Scientist: The target is the anti-sigma-B factor antagonist from Pseudomonadota.

Target sequence: MDISLHEDGARCAVALAGALDIYAAESLRAALLDALSRHAALDLDLSGVDEIDSAGLQVLMAAKALAGAEGGELTMRGHSPAVLEVLELTRLQGYFGDPVVELGAAAREGN

Starting minibinder: SEYEERVKKFAKKFAKNLFKLKNTKEWRELVVKLLLEAIKEYGDEELYKIMKEVIEEIIKKYQ

Here is the predicted structure of the unmutated complex.
């Protein structure tokens, strides 16, 4: 899994690519916690996420909660088909509070 | 059902993975609470019941 950070003032854009799974979960958690220690707002780009399991989901949930507890925010965009499938199964779209975009089905909507 | 089986499989992995990451009991309890509250608000009663029962059973086994 590849994690790319681009700082833009108070915000940090975080692009994720590959599998968000048990093998990547510790690295992802460390990267997100470090980014939150230096930036109030994280914008996660999930368009490159081709696979996600429950360990990846746990990290995203915890990071979202931590951002809110510290007075910041964590937003997500570009939800891939793999991410959307997990969110639909678990009903977590509302928890993250972001617009949901199906990249595999996005051709119909232009996203 | 196929949906129910997918939910049970996911719930088992979710509970087991709580103990594979370096974390505290407080973090694990927070993550479980966040999941179940979101399902209760946005999902349905059957999904909530399945997720809660499976996750709590597995957590009890690991504690």
């Amino acid at each position: 899994m590849d994690i790319s950070l681009h700082e833009d003032g108070a915000r940090c854009a975080v692009a994720l690519a590959g599998a968000l799974d048990i093998y990547a979960a510790e690295s992802l958690r460390a990267a997100l916690l470090d980014a939150l220690s230096r930036h109030a707002a994280l914008d996660l780009d999930l368009s490159g996420v081709d696979e996600i399991d429950s360990a990846g989901l746990q990290v995203l949930m915890a990071a979202k909660a931590l951002a809110g507890a510290e007075g910041g925010e964590l937003t997500m965009r570009g939800h891939s088909p793999a991410v959307l499938e997990v969110l639909e199964l678990t009903r977590l779209q509302g928890y993250f509070g972001d617009p949901v975009v199906e990249l595999g089905a996005a051709a119909r909507e232009g996203n | 059902s196929e949906y129910e089986e997918r939910v049970k499989k996911f719930a088992k992995k979710f509970a087991k993975n709580l103990f594979k990451l370096k974390n505290t009991k407080e973090w694990r309890e927070l993550v479980v609470k966040l999941l179940l509250e979101a399902i209760k608000e946005y999902g349905d009663e059957e999904l909530y019941k399945i997720m809660k029962e499976v996750i709590e059973e597995i957590i009890k086994k690991y504690q």

All structures and binding outcomes here are computed, not measured.

Which binds more strongly, the starting binder or candidate E26→K + M51→A + E57→R?

Colleague: The starting binder is predicted to, so it remains the working design. Its E26 and E57 have no steady target contact, and M51 only grazes target T90. The candidate has no reliable pose, and those contacts don't explain the loss.

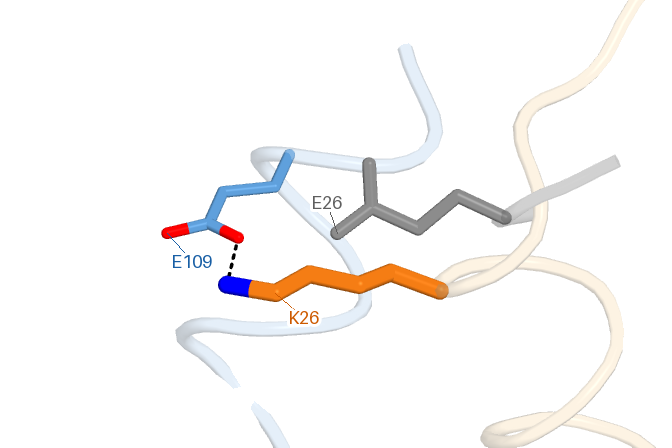
Binder edit E26→K near target E109, with the old side chain gray, the new one orange and the target blue. Only one of the repeated predictions is pictured each time, with dashes for its possible hydrogen bonds; a bond that most other predictions lack is treated as absent in the text.

Scientist: Does Y3→F + W27→E + L47→T tighten or loosen the modelled complex?

Colleague: It loosens it. Binder Y3 hydrogen-bonds to target R91, W27 rests against target Q58 and A62, and L47 against target T90 and R91. Losing a hydroxyl or hydrophobic bulk could matter, but the new arrangement is uncertain.

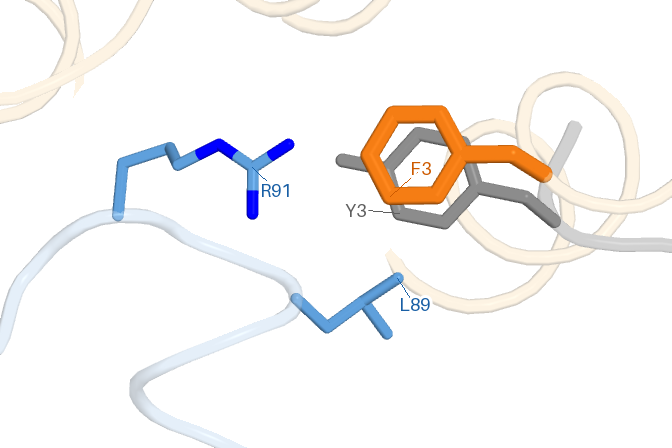
Y3→F with target L89 and R91.

Scientist: Does R6→L + L35→Q + A38→M impair binding or help it?

Colleague: Predicted binding is severely impaired. Leucine cannot keep R6's salt bridge to target E85, glutamine makes the contact with target L92 polar, and methionine might crowd target Y95. With no dependable pose, these remain inferences.

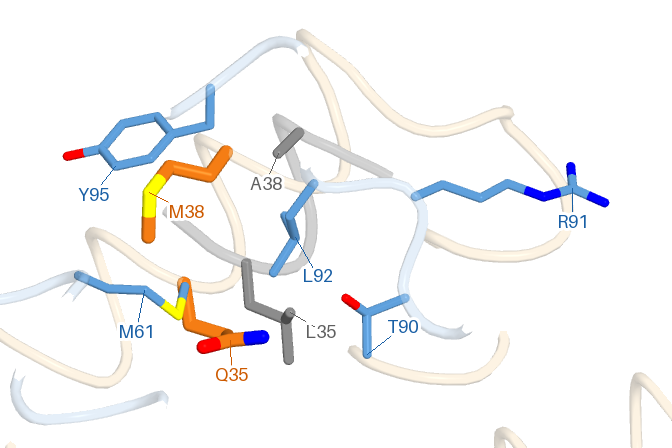
A38→M and L35→Q with target M61, L92 and Y95.

Scientist: Estimate whether F10→A + N17→Y improves, impairs or maintains binding.

Colleague: It likely impairs it greatly, and the model cannot place the candidate. Binder F10 nestles among target S54, L57, V86, L89 and T90, a mostly nonpolar patch that alanine would underfill. Tyrosine may also disrupt N17's hydrogen bond to target S54.

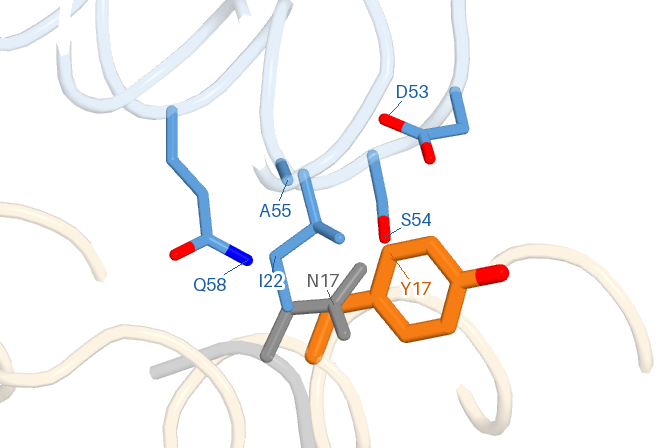
N17→Y with target D53, S54 and A55.

Scientist: What would you anticipate from K33→N + K61→E?

Colleague: Essentially no change in predicted binding. Neither position steadily touches the target, before or after. Elsewhere, binder N17 reaches target I22 and binder D44 pairs with target R91, without evident benefit. The edits are not kept.

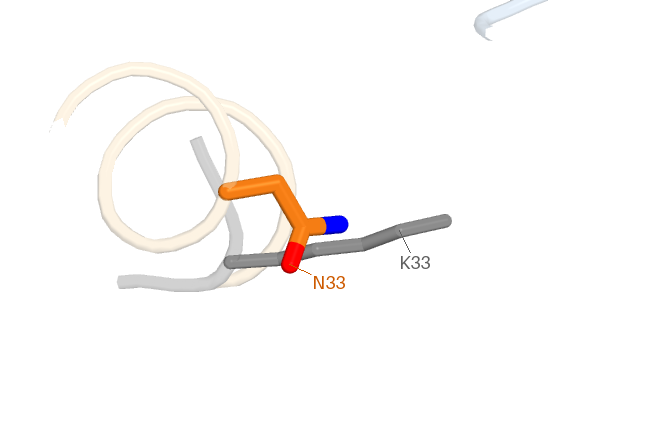
K33→N, with no target residue close enough to draw.

Scientist: Would R6→S + L34→F bind more tightly or more loosely than the working design?

Colleague: More loosely, the prediction says, with no clear pose. Serine lacks the charge that pairs R6 with target E85. Binder L34 only brushes target M61, A65 and Y95, and a rigid ring may fit poorly there.

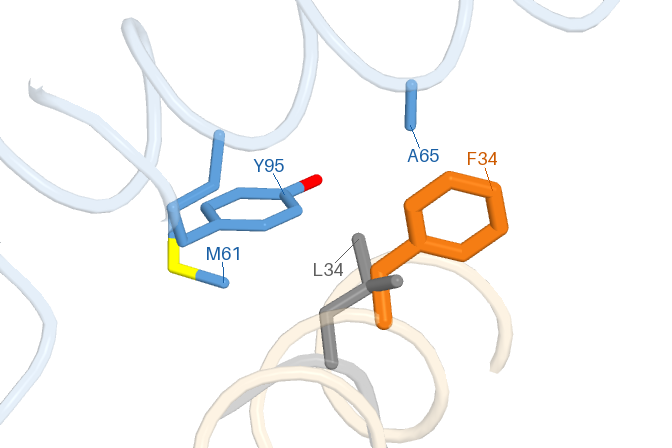
L34→F with target M61, A65 and Y95.

Scientist: How does R6→Y + F10→Y rank against the working design?

Colleague: The working design is predicted to bind more strongly. The candidate's geometry is unresolved, but it again gives up the salt bridge to target E85, and may push a hydroxyl toward nonpolar target L57, V86 and L89.

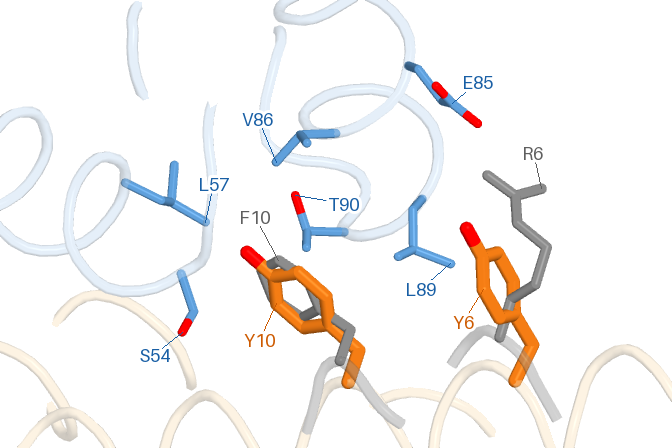
F10→Y and R6→Y with target L57, E85, V86 and L89.

Scientist: In the model, does F10→I + F14→R tighten or loosen the complex?

Colleague: It loosens it greatly, leaving no trustworthy pose. Both binder rings touch target S54, with F14 also against target Q58. Isoleucine offers less surface, and arginine's charge would be costly to bury, so either edit could be responsible.

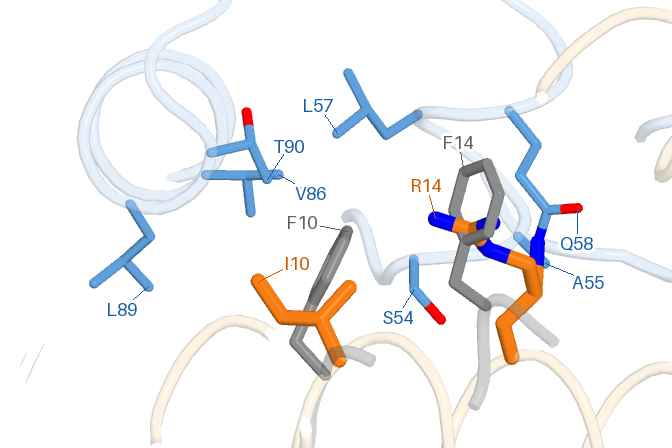
F14→R and F10→I with target S54, L57, Q58 and L89.

Scientist: Does L18→M + L35→N help or impair binding?

Colleague: It sharply impairs predicted binding. Binder L18 lies against target Q58, and L35 against target L92; their replacements cannot be placed. Both candidates with a polar residue at 35 fare badly, hinting that it needs a hydrophobe, though neither isolates it.

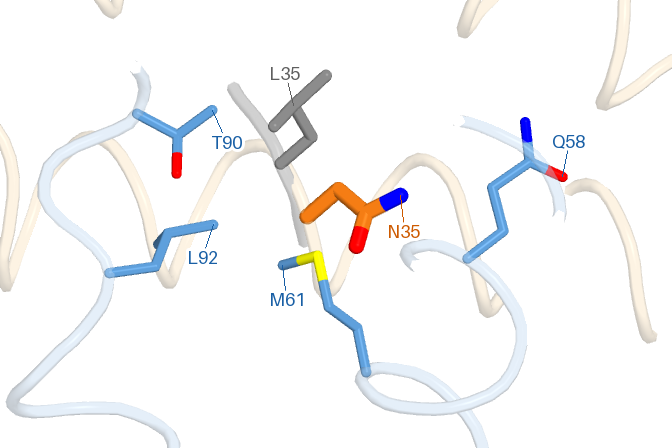
L35→N with target M61, T90 and L92.

Scientist: What is your estimate for F10→Y + W27→F?

Colleague: Binding is expected to weaken. The smaller ring at 27 might cover less of target Q58 and A62, while tyrosine again brings a hydroxyl to the patch around target L57. The new contacts are unknown.

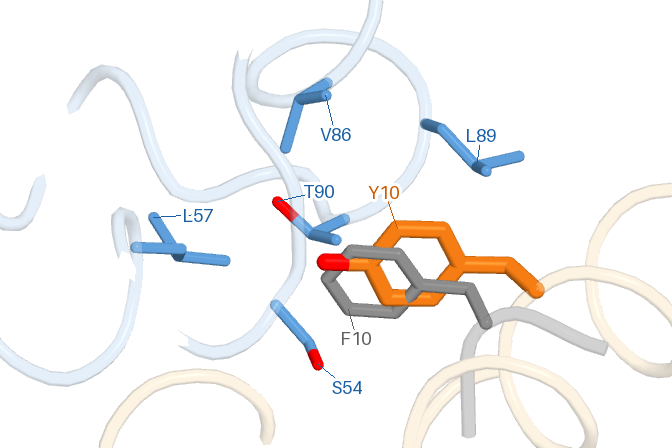
F10→Y with target L57, V86, L89 and T90.

Scientist: What outcome would you expect from F14→V + K22→E?

Colleague: A predicted decline, without a settled pose. Valine probably cannot span target S54 and Q58 as F14 does. Binder K22's hydrogen bond with target R29 involves backbone, so the charge reversal is harder to interpret.

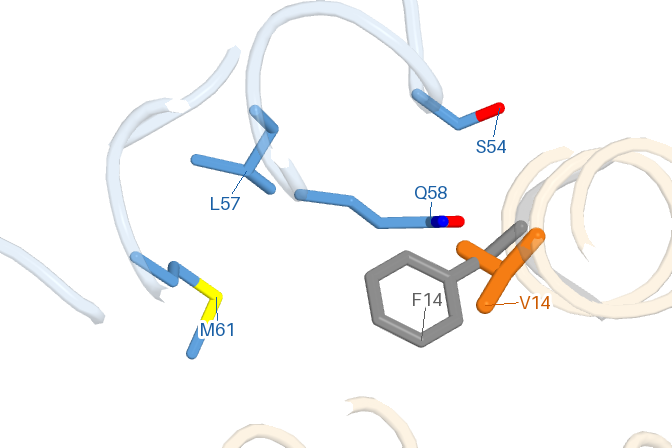
F14→V with target S54, Q58 and M61.

Scientist: Does candidate W27→F + Y42→F hold the target more tightly or more loosely?

Colleague: Neither; it is modelled to bind about as well. Binder F27 keeps target A62 but loses Q58, while F42 keeps target G94 and adds Y95. That casts suspicion on F10→Y in its earlier pairing with W27→F. The working design is still the starting one.

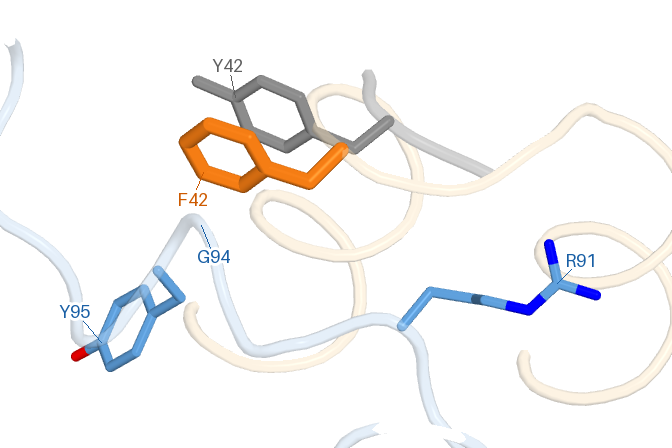
Y42→F with target R91, G94 and Y95.

Scientist: Rank N17→D + W27→E + A38→G against the working design.

Colleague: The candidate appears far stronger in the prediction and becomes the working design. Binder E27 trades tryptophan's packing for a salt bridge with target R29. Binder D17 touches target S54 and hydrogen-bonds to the backbone of target A55, despite the like charge of target D53 nearby. Binder G38 gives up target Y95 and only skims R91.

Elsewhere, binder K13 pairs with target D53, L21 gains target A55 and Q58, and Y42 leaves target G94. The new salt bridges plausibly help, but no single edit earns the credit, and W27→E also appears in an earlier, weaker candidate.

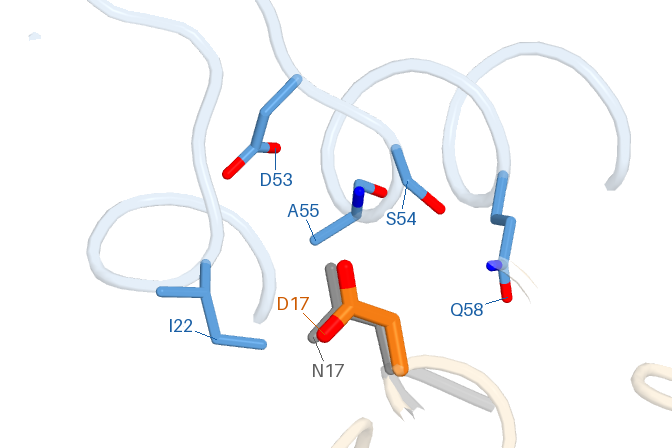
N17→D with target D53, S54 and A55.

Scientist: Does L21→F + L34→G tighten or loosen the computed complex?

Colleague: It tightens it, and both edits carry forward. In the binder's loop, L21 touches target I22, A55 and Q58; phenylalanine keeps those and adds target A25 and V59. Glycine at 34 largely gives up packing against target Y95. The ring's wider nonpolar coverage may outweigh lost salt bridges to target E26 and R91, although the glycine could contribute too.

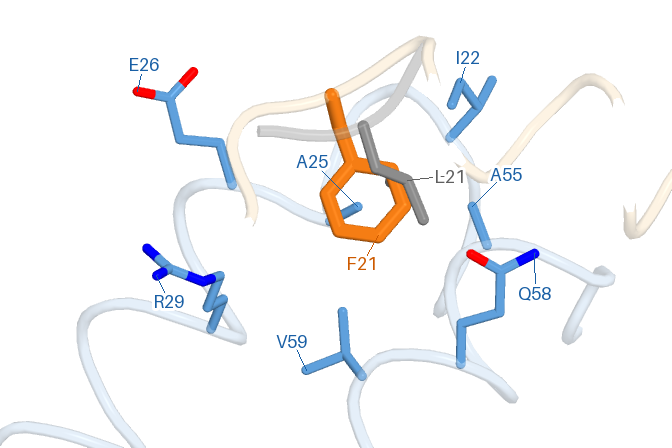
L21→F with target I22, A25, A55, Q58 and V59.

Scientist: Does D17→S + G34→K impair binding or improve it?

Colleague: Predicted binding is heavily impaired, so both are dropped. Binder S17 escapes the repulsion from target D53 and hydrogen-bonds to target Q58, while K34 meets target Y95. Those favorable-looking contacts don't explain the result. Losses elsewhere might: binder Y3's hydrogen bond to target R91, and the packing of binder E27 and L30 against target L66.

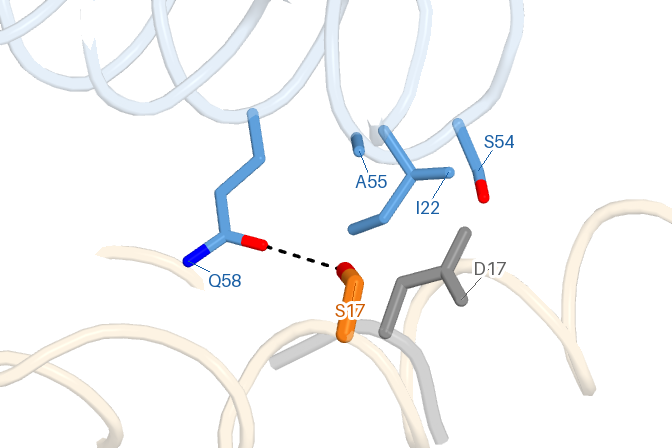
D17→S with target S54, A55 and Q58.

Scientist: Would you estimate that K49→E + M51→A improves, impairs or maintains binding?

Colleague: It is predicted to maintain it, and the working design stays. Both positions, in the binder's third helix, lack steady target contacts before and after. So M51→A appears tolerable, at least in this setting.

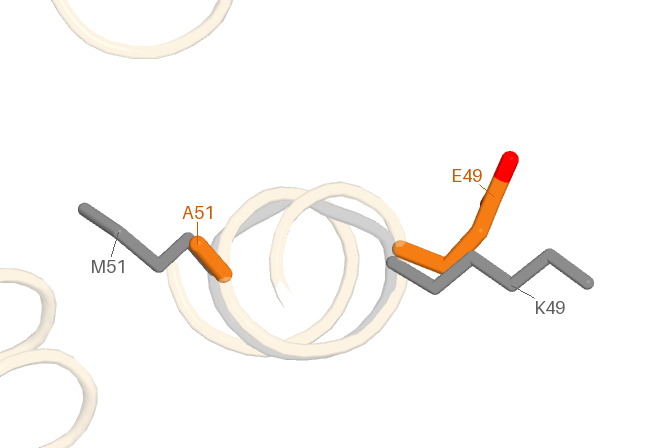
K49→E and M51→A, with no target residue close enough to draw.

Scientist: What do you anticipate for K13→Q + F21→Y?

Colleague: Essentially unchanged modelled binding, so neither is adopted. Binder Q13 swaps the salt bridge with target D53 for a backbone hydrogen bond with target S54. Binder Y21 preserves the ring's packing and adds a hydrogen bond to target Q58. The edits may each be neutral, or may cancel.

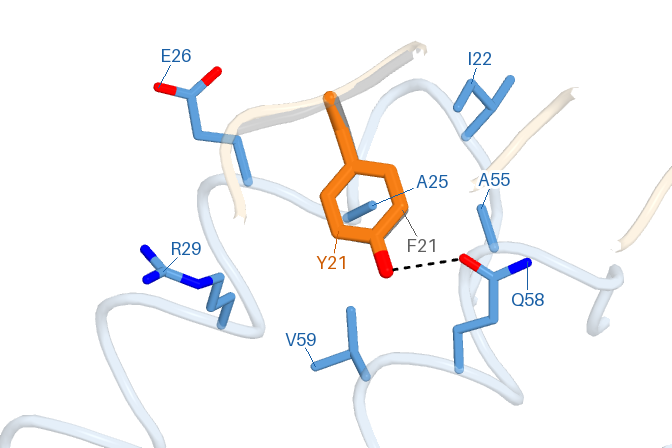
F21→Y with target I22, A25, Q58 and V59.

Scientist: Would L30→I + K61→E bind more tightly or more loosely?

Colleague: More tightly, by prediction, making it the working design. Binder L30 leans on target A65 and L66, whereas I30 scarcely reaches A65, and position 61 still has no steady contact. Binder D44 gains a salt bridge to target R91 and L47 packs against that arginine, while Y3 loses contacts with target L89 and R91. The local contacts don't explain the gain; a shift in how the binder sits might.

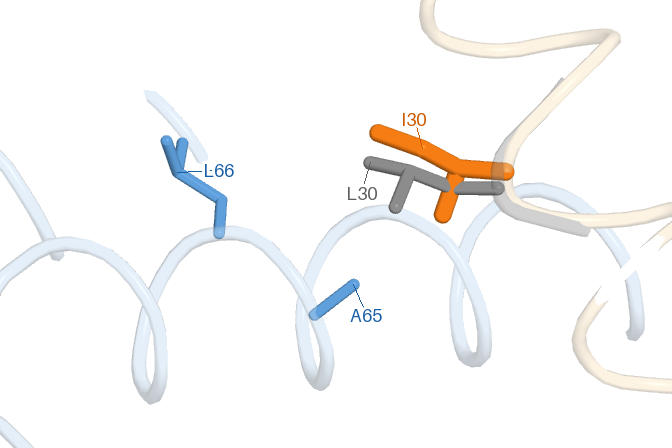
L30→I with target A65 and L66.

Scientist: Which binds more strongly, F21→L + L35→M or the working design?

Colleague: The working design, according to the model, so it stays. Leucine at 21 loses target A25 and V59, while methionine at 35 keeps target T90 and L92 and adds M61. Binder D17 and K22 gain polar contacts, apparently not enough to compensate. This fits a preference for a ring at 21, though methionine may share the blame.

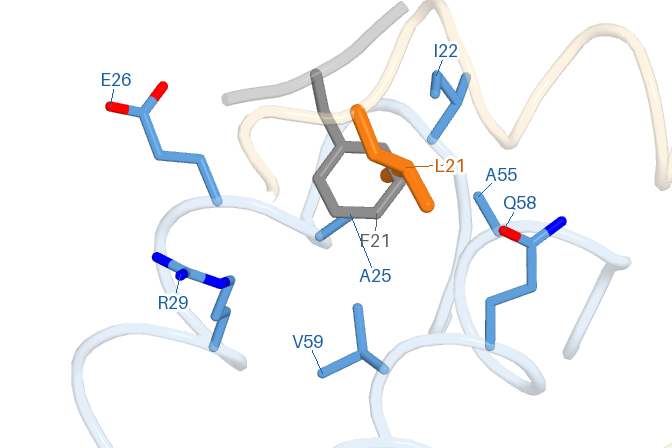
F21→L with target I22, A25, Q58 and V59.

Scientist: Which design is best overall?

Colleague: The one carrying N17→D + L21→F + W27→E + L30→I + L34→G + A38→G + K61→E. It is predicted to bind far better than the start, with a confidently modelled interface.

Final sequence: SEYEERVKKFAKKFAKDLFKFKNTKEEREIVVKGLLEGIKEYGDEELYKIMKEVIEEIIKEYQ

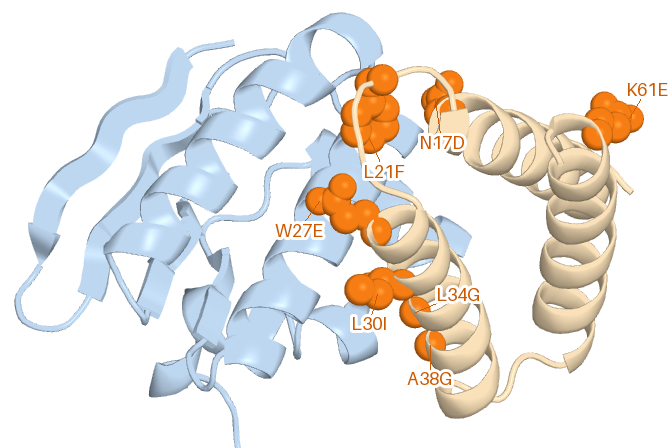
The final complex, with the target pale blue, the binder pale orange and side chains that differ from the start as orange spheres.

Scientist: What does this target want from a binder?

Colleague: The predictions favor an aromatic and aliphatic center: binder F10 against target S54, L89 and T90, F14 against target S54, Q58 and M61, a ring at 21 reaching target A25 and V59, and leucine at 35 against target L92. Around it they favor complementary charges, with binder R6, K13, E27 and D44 meeting target E85, D53, R29 and R91 respectively, though K13 appears replaceable. They also favor keeping binder D17 and G34, for reasons the contacts leave unclear.

They disfavor candidates that replace binder R6, F10 or F14, or make position 35 polar. Because the edits always come in groups, each preference for a single position remains an inference.